User: The target is a DDE-type integrase/transposase/recombinase from Flavobacteriaceae.

Target sequence: MTRVKQPLETPKVLNECWSMDFMSDLLTDGRKVRVFNVLDDCNRKAIAIEAGLRYPTRAVMETLENLKQEIGTPKYIRSDNGSEFISKTFVNWCEKNFIEIKYT

Starting antibody Fv: VH: EVQLVESGGGLIQPGGSLRLSCAASGLTFDDGDMSWVRQAPGKGLEWVSVLQDDGSTNYAGSVKGRFTISRDNSKNTLYLQMNSLRAEDTAVYYCARNELGKLHMVWGQGTTVTVSS VL: DIQMTQSPSSLSASVGDRVTITCRASQSISRALNWYQQKPGKAPKLLIYAANRLQSGVPSRFSGSGSGTDFTLTISSLQPEDFATYYCQQRYDKPPKTFGPGTKVDIK

All structures and effects on binding here are computed, not measured.

With each chain numbered sequentially, H: and L: marking heavy and light, and target residues unprefixed, what does H:histidine 104 to tyrosine do?

Model: Predicted binding is stronger, and this design becomes the reference. Both rings only graze Glu100, and the backbone of H:Leu103 loses its hydrogen bond to that residue, so the contacts do not explain the gain.

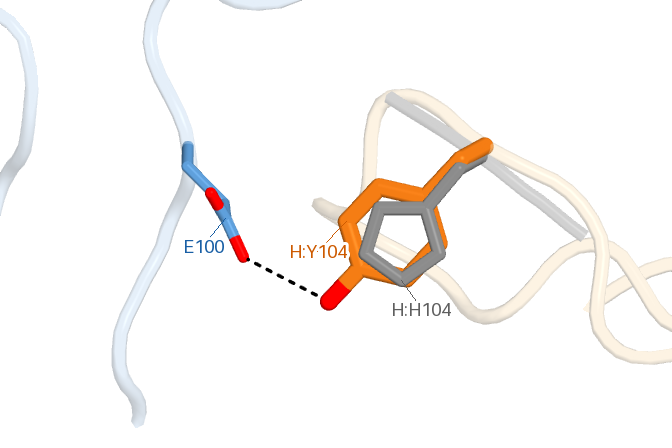
H:histidine 104 to tyrosine beside Glu100, with the old side chain gray, the new one orange and target residues blue. Each close-up shows one of several predicted models, with close polar atoms joined by dashes; the text goes by what most predictions agree on, which may be fewer bonds.

User: What about L:serine 30 to tyrosine with L:lysine 94 to threonine?

Model: Predicted affinity decreases sharply. L:Ser30 lies against Phe98, while L:Lys94 has no consistent target contact. The variant cannot be placed reliably. A bulky ring may crowd Phe98, but either edit could be responsible.

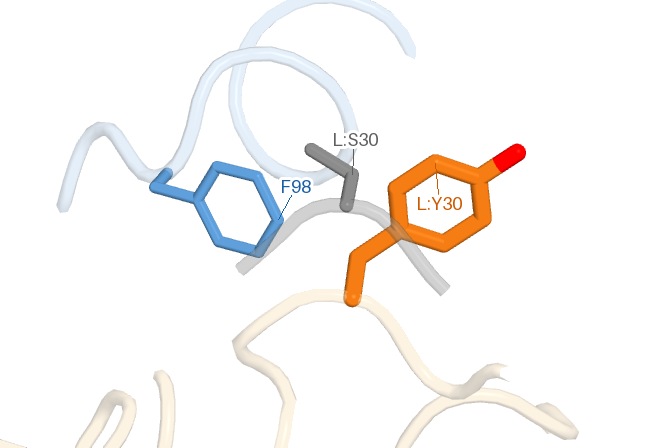
L:serine 30 to tyrosine near Phe98.

User: And L:arginine 31 to methionine?

Model: Predicted binding is essentially unchanged, so the reference stays. Methionine rests against Phe98 as arginine does, suggesting that this contact needs no positive charge. L:Arg53 adds a hydrogen bond to the Lys75 backbone, without evident benefit.

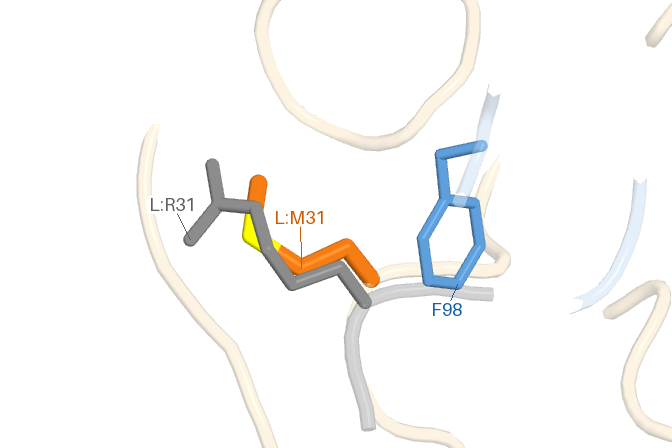
L:arginine 31 to methionine beside Phe98.

User: How does H:leucine 100 to isoleucine fare with L:serine 30 to asparagine?

Model: The design comes out ahead in the prediction, and both edits enter the reference. In CDR-H3, isoleucine keeps leucine's hydrophobic contacts with Ile86 and Val91 but drops Tyr103. L:Asn30 still meets Phe98, and L:Arg53 gains the Lys75 backbone bond. Isoleucine's shape may suit this nonpolar patch, though the credit cannot be divided.

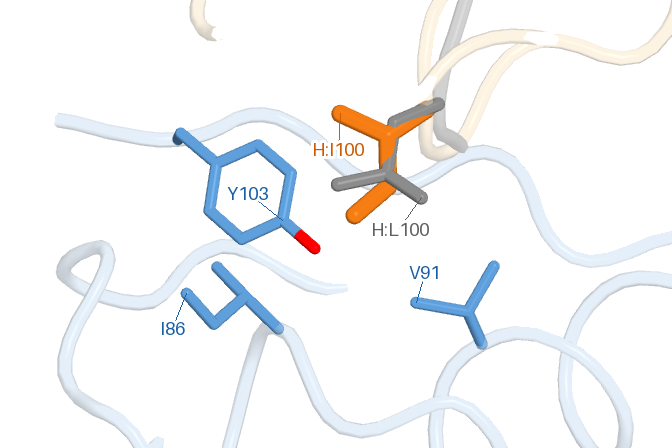
H:leucine 100 to isoleucine among Ile86, Val91 and Tyr103.

User: What follows from H:tyrosine 104 to histidine and L:arginine 53 to tyrosine?

Model: This is a poorer predicted binder. L:Tyr53 still touches Lys75 but loses arginine's hydrogen bonds to the backbones of Lys75 and Phe98. Histidine again just brushes Glu100, which regains contact and a backbone bond with H:Leu103 but loses its salt bridge to H:Lys102. Both edits may cost something, since the first reverses an earlier gain.

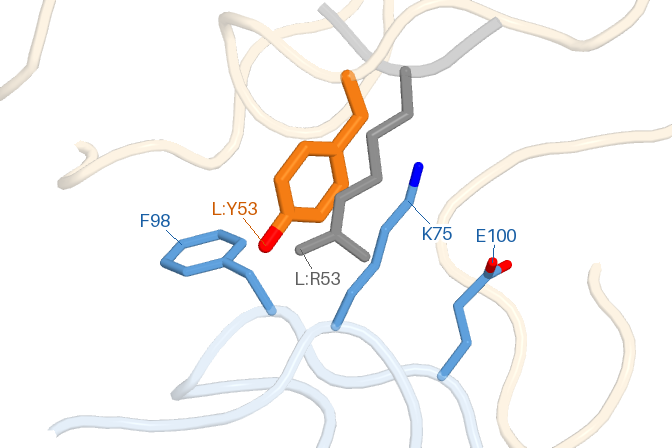
L:arginine 53 to tyrosine near Lys75, Phe98 and Glu100.

User: What about H:isoleucine 100 to valine with H:leucine 103 to asparagine?

Model: Predicted binding is much weaker, with no dependable arrangement of the complex. In the reference, H:Ile100 covers Ile86 and Val91, and H:Leu103 sits against Glu95 and Phe98. Shortening one and making the other polar plausibly removes too much hydrophobic surface.

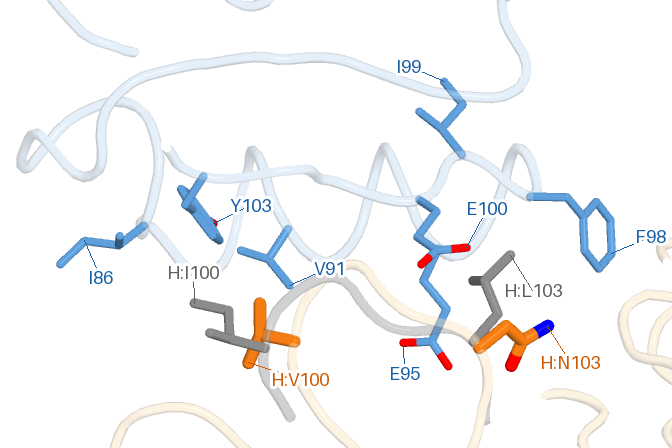
H:leucine 103 to asparagine and H:isoleucine 100 to valine, overlaid on the reference pose near Ile86, Val91, Glu95 and Phe98.

User: And L:tyrosine 49 to phenylalanine with L:arginine 53 to histidine?

Model: Predicted affinity decreases. Without its hydroxyl, framework residue L:Phe49 cannot hydrogen-bond to Glu100 and only skims it and Tyr76. L:His53 touches Lys75 but makes neither backbone bond. H:Tyr104 settles against Glu100, while H:Ile100 leaves Ile86 and the salt bridge from L:Arg91 to Glu95 disappears. The lost polar bonds are a likely cause.

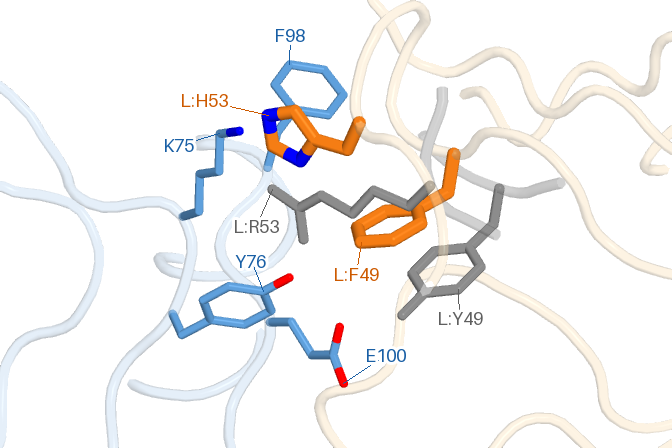
L:arginine 53 to histidine and L:tyrosine 49 to phenylalanine near Lys75, Tyr76, Phe98 and Glu100.

User: How about H:phenylalanine 29 to leucine with H:isoleucine 100 to tyrosine?

Model: The pair is expected to hurt. H:Phe29 lies against Asn81, Ile86 and Tyr103, whereas leucine makes no lasting contact. H:Tyr100 keeps Val91 but not Ile86, and L:Arg53 loses its Lys75 bond. Both edits pull away from Ile86, which may account for the decline.

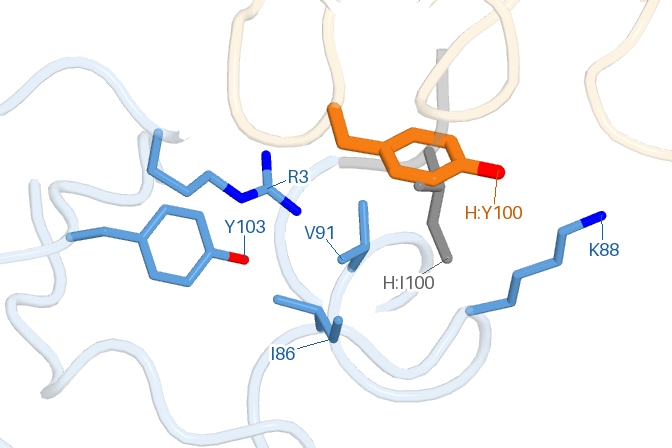
H:isoleucine 100 to tyrosine near Ile86, Lys88, Val91 and Tyr103.

User: What do H:aspartate 53 to glutamate and H:isoleucine 100 to tryptophan do?

Model: The design falls far behind in the prediction. Glutamate preserves the salt bridge with Lys88 and also leans against it. Tryptophan keeps Val91 but trades Ile86 for Lys88. The L:Arg53 bond to Lys75 and the L:Arg91 salt bridge with Glu95 both vanish, so the extra bulk may disturb the wider fit.

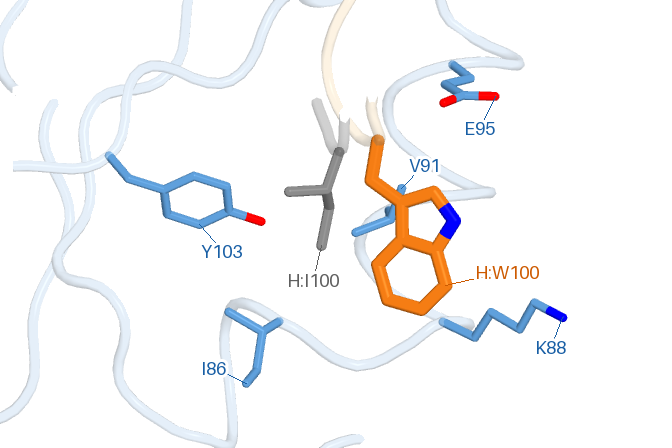
H:isoleucine 100 to tryptophan near Ile86, Lys88, Val91 and Glu95.

User: And H:phenylalanine 29 to leucine with H:aspartate 54 to leucine?

Model: Predicted binding is far weaker. H:Leu29 again gives up the ring's contacts, and H:Leu54 loses aspartate's faint touch on Lys88. The binder shifts, separating H:Ile100 from Ile86 and breaking the L:Arg53 bond to Lys75. The ring and the negative charge near Lys88 may both help position it.

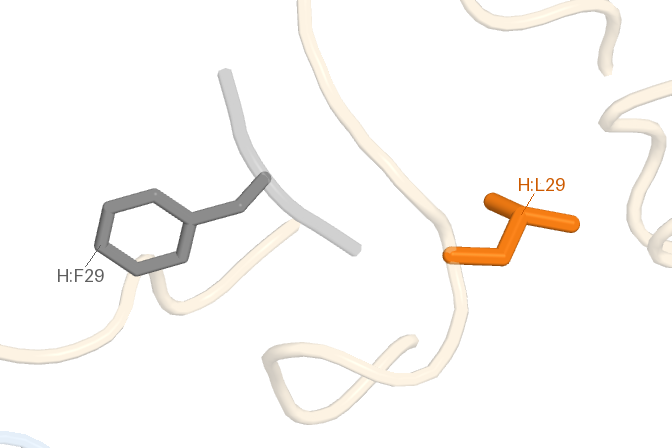
H:phenylalanine 29 to leucine, with the old binder overlaid on the new pose and no target residue near enough to draw.

User: What about H:isoleucine 100 to methionine with L:tyrosine 49 to asparagine?

Model: Predicted affinity drops steeply. Methionine retains Ile86 and Val91 and adds Tyr103, but the short L:Asn49 loses the Glu100 hydrogen bond and any stable target contact. That makes the missing tyrosine the likelier cause, though it is not isolated.

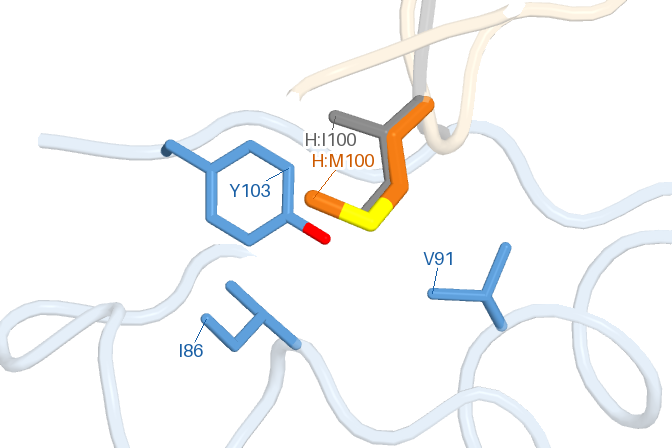
H:isoleucine 100 to methionine among Ile86, Val91 and Tyr103.

User: How do H:aspartate 54 to glutamine and H:leucine 103 to arginine fare?

Model: They make a much poorer predicted binder, whose placement is uncertain. One edit removes a charge near Lys88, and the other replaces leucine against Glu95 and Phe98 with a long, charged side chain. Despite the nearby glutamates, that spot may call for compact nonpolar packing.

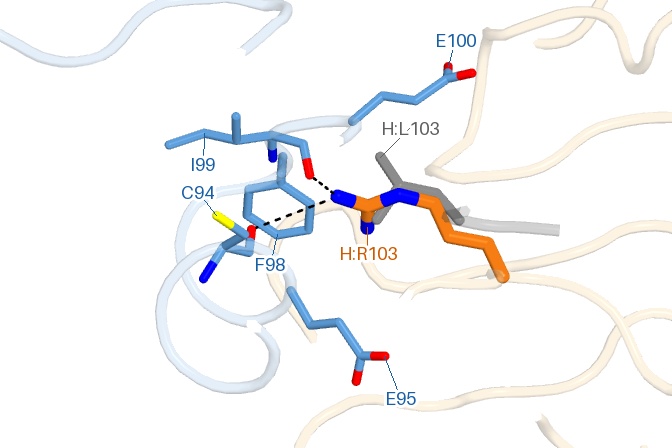
H:leucine 103 to arginine near Glu95, Phe98, Ile99 and Glu100.

User: And H:isoleucine 100 to leucine with L:alanine 32 to valine?

Model: These edits are expected to hurt badly. Leucine touches Val91 and Tyr103 but not Ile86, and L:Val32 meets Lys96 instead of Phe98. H:Leu103 picks up Ile99, and L:Asn30 bonds to the Lys96 backbone. Leucine returns to the starting residue, so a loss this large hints that valine is too big beside Phe98.

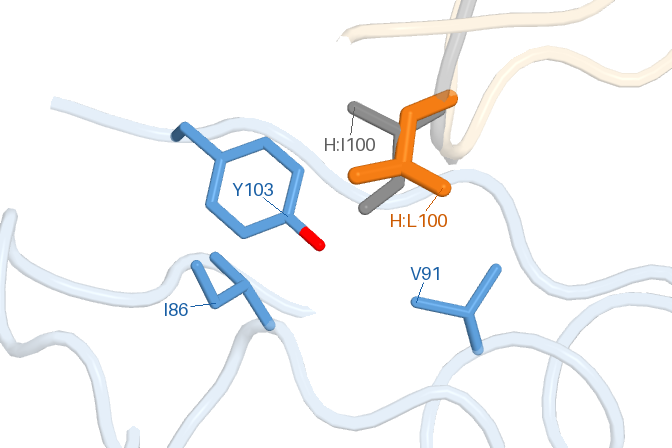
H:isoleucine 100 to leucine beside Ile86, Val91 and Tyr103.

User: What happens with H:phenylalanine 29 to leucine and H:glycine 101 to alanine?

Model: Predicted binding weakens greatly, and no trustworthy complex emerges. In the reference, H:Gly101 makes a backbone-to-backbone hydrogen bond with Ile101 on a target strand. Even a methyl group might obstruct that close approach, although H:Leu29 also features in other losing designs.

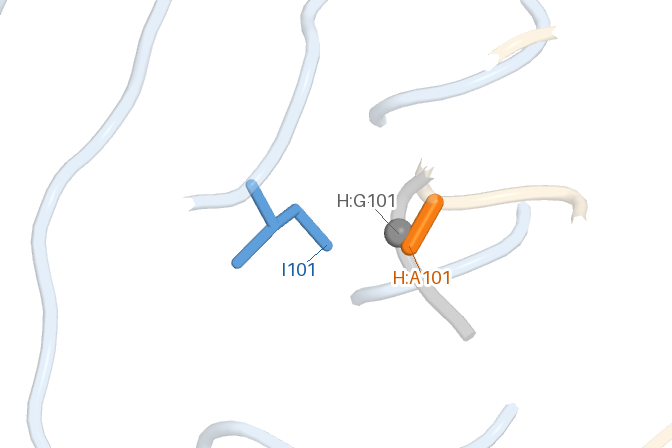
H:glycine 101 to alanine beside Ile101.

User: What about H:phenylalanine 29 to tyrosine with L:arginine 31 to glutamate?

Model: Predicted affinity holds about level, and neither edit is kept. Tyrosine stays against Tyr103, though it lets go of Asn81 and Ile86. L:Glu31 touches Phe98 despite the charge reversal. Unless the effects cancel, an aromatic ring seems sufficient at the first position, and charge unimportant at the second.

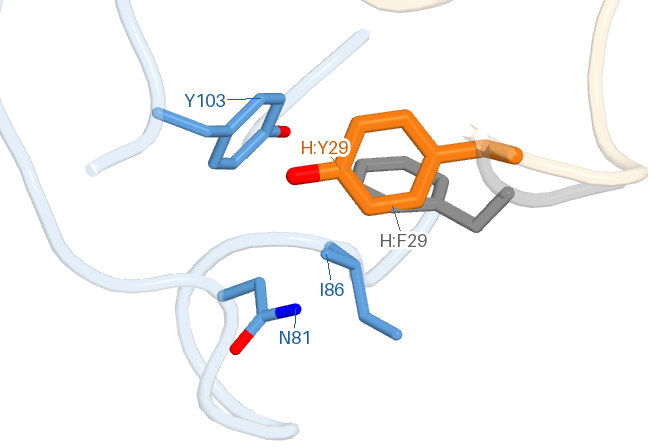
H:phenylalanine 29 to tyrosine near Asn81, Ile86 and Tyr103.

User: And H:leucine 103 to valine with L:asparagine 30 to glutamine?

Model: The design comes out far behind in the prediction, with no reliable binding geometry. Both original residues touch Phe98, and the leucine also meets Glu95. Valine is nonpolar but may be too short, though glutamine's share of the loss is unknown.

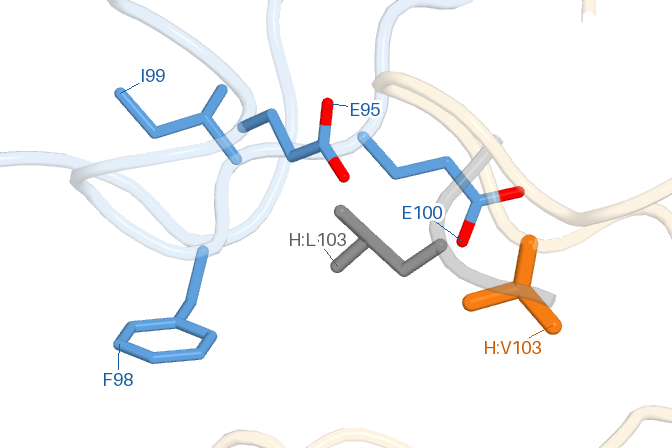
H:leucine 103 to valine, overlaid on the reference pose near Glu95, Phe98, Ile99 and Glu100.

User: How about L:asparagine 30 to glutamate with L:arginine 31 to methionine?

Model: Predicted affinity increases, and this design becomes the reference. Both positions keep their contact with Phe98, and H:Leu103 gains one with Glu100. Methionine alone is neutral in an earlier reference, which points toward glutamate or the combination. A more negative CDR-L1 might suit nearby Lys96, but no salt bridge appears.

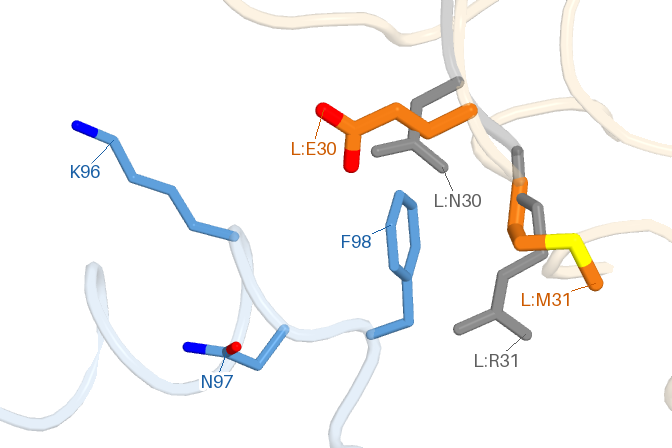
L:asparagine 30 to glutamate and L:arginine 31 to methionine near Lys96, Asn97 and Phe98.

User: What do H:glycine 101 to phenylalanine and L:methionine 31 to tryptophan do?

Model: Predicted binding is much weaker, and the binder has no well-defined position. Large rings replace both the glycine bonded to Ile101 and the methionine against Phe98. Crowding at the target strand would fit the alanine design too, but tryptophan may contribute.

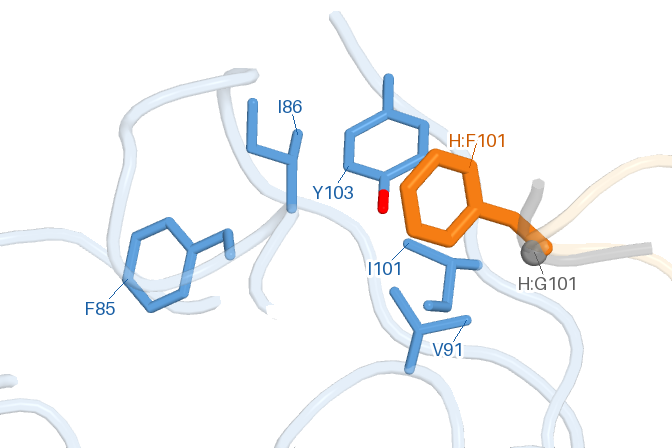
H:glycine 101 to phenylalanine, overlaid on the reference pose near Phe85, Ile86, Val91, Ile101 and Tyr103.

User: Which design is best overall, and what does this target want?

Model: The best carries H:Ile100, H:Tyr104, L:Glu30 and L:Met31. It is a far better predicted binder than the start, with a moderately confident interface.

Final sequence: VH: EVQLVESGGGLIQPGGSLRLSCAASGLTFDDGDMSWVRQAPGKGLEWVSVLQDDGSTNYAGSVKGRFTISRDNSKNTLYLQMNSLRAEDTAVYYCARNEIGKLYMVWGQGTTVTVSS VL: DIQMTQSPSSLSASVGDRVTITCRASQSIEMALNWYQQKPGKAPKLLIYAANRLQSGVPSRFSGSGSGTDFTLTISSLQPEDFATYYCQQRYDKPPKTFGPGTKVDIK

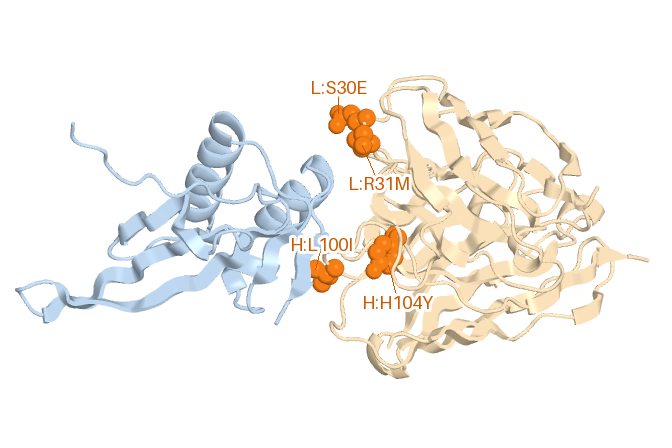
The final complex, with the target pale blue, the binder pale orange and side chains that differ from the start as orange spheres.

The predictions favor a closely fitting CDR-H3. That means a medium-sized hydrophobic residue at H:100, here isoleucine against Val91 and Tyr103, glycine at H:101 for the backbone bond to Ile101, and leucine at H:103 against Glu95, Phe98, Ile99 and Glu100. Tyrosine is preferred to histidine at H:104, for unclear reasons.

Around that loop, they favor an aromatic ring at H:29 against Tyr103 and a small L:Ala32 beside Phe98, flanked by L:Glu30 and a fairly tolerant L:31. The polar anchors are H:Asp53 to Lys88, H:Lys102 and L:Tyr49 to Glu100, and L:Arg53 to the Lys75 and Phe98 backbones.

They disfavor large rings at H:100, side chains at H:101, shorter or polar residues at H:103, leucine at H:29, extra bulk at L:32, and replacing H:Asp54, L:Tyr49 or L:Arg53. These warnings come from paired edits, so each is an inference about its position.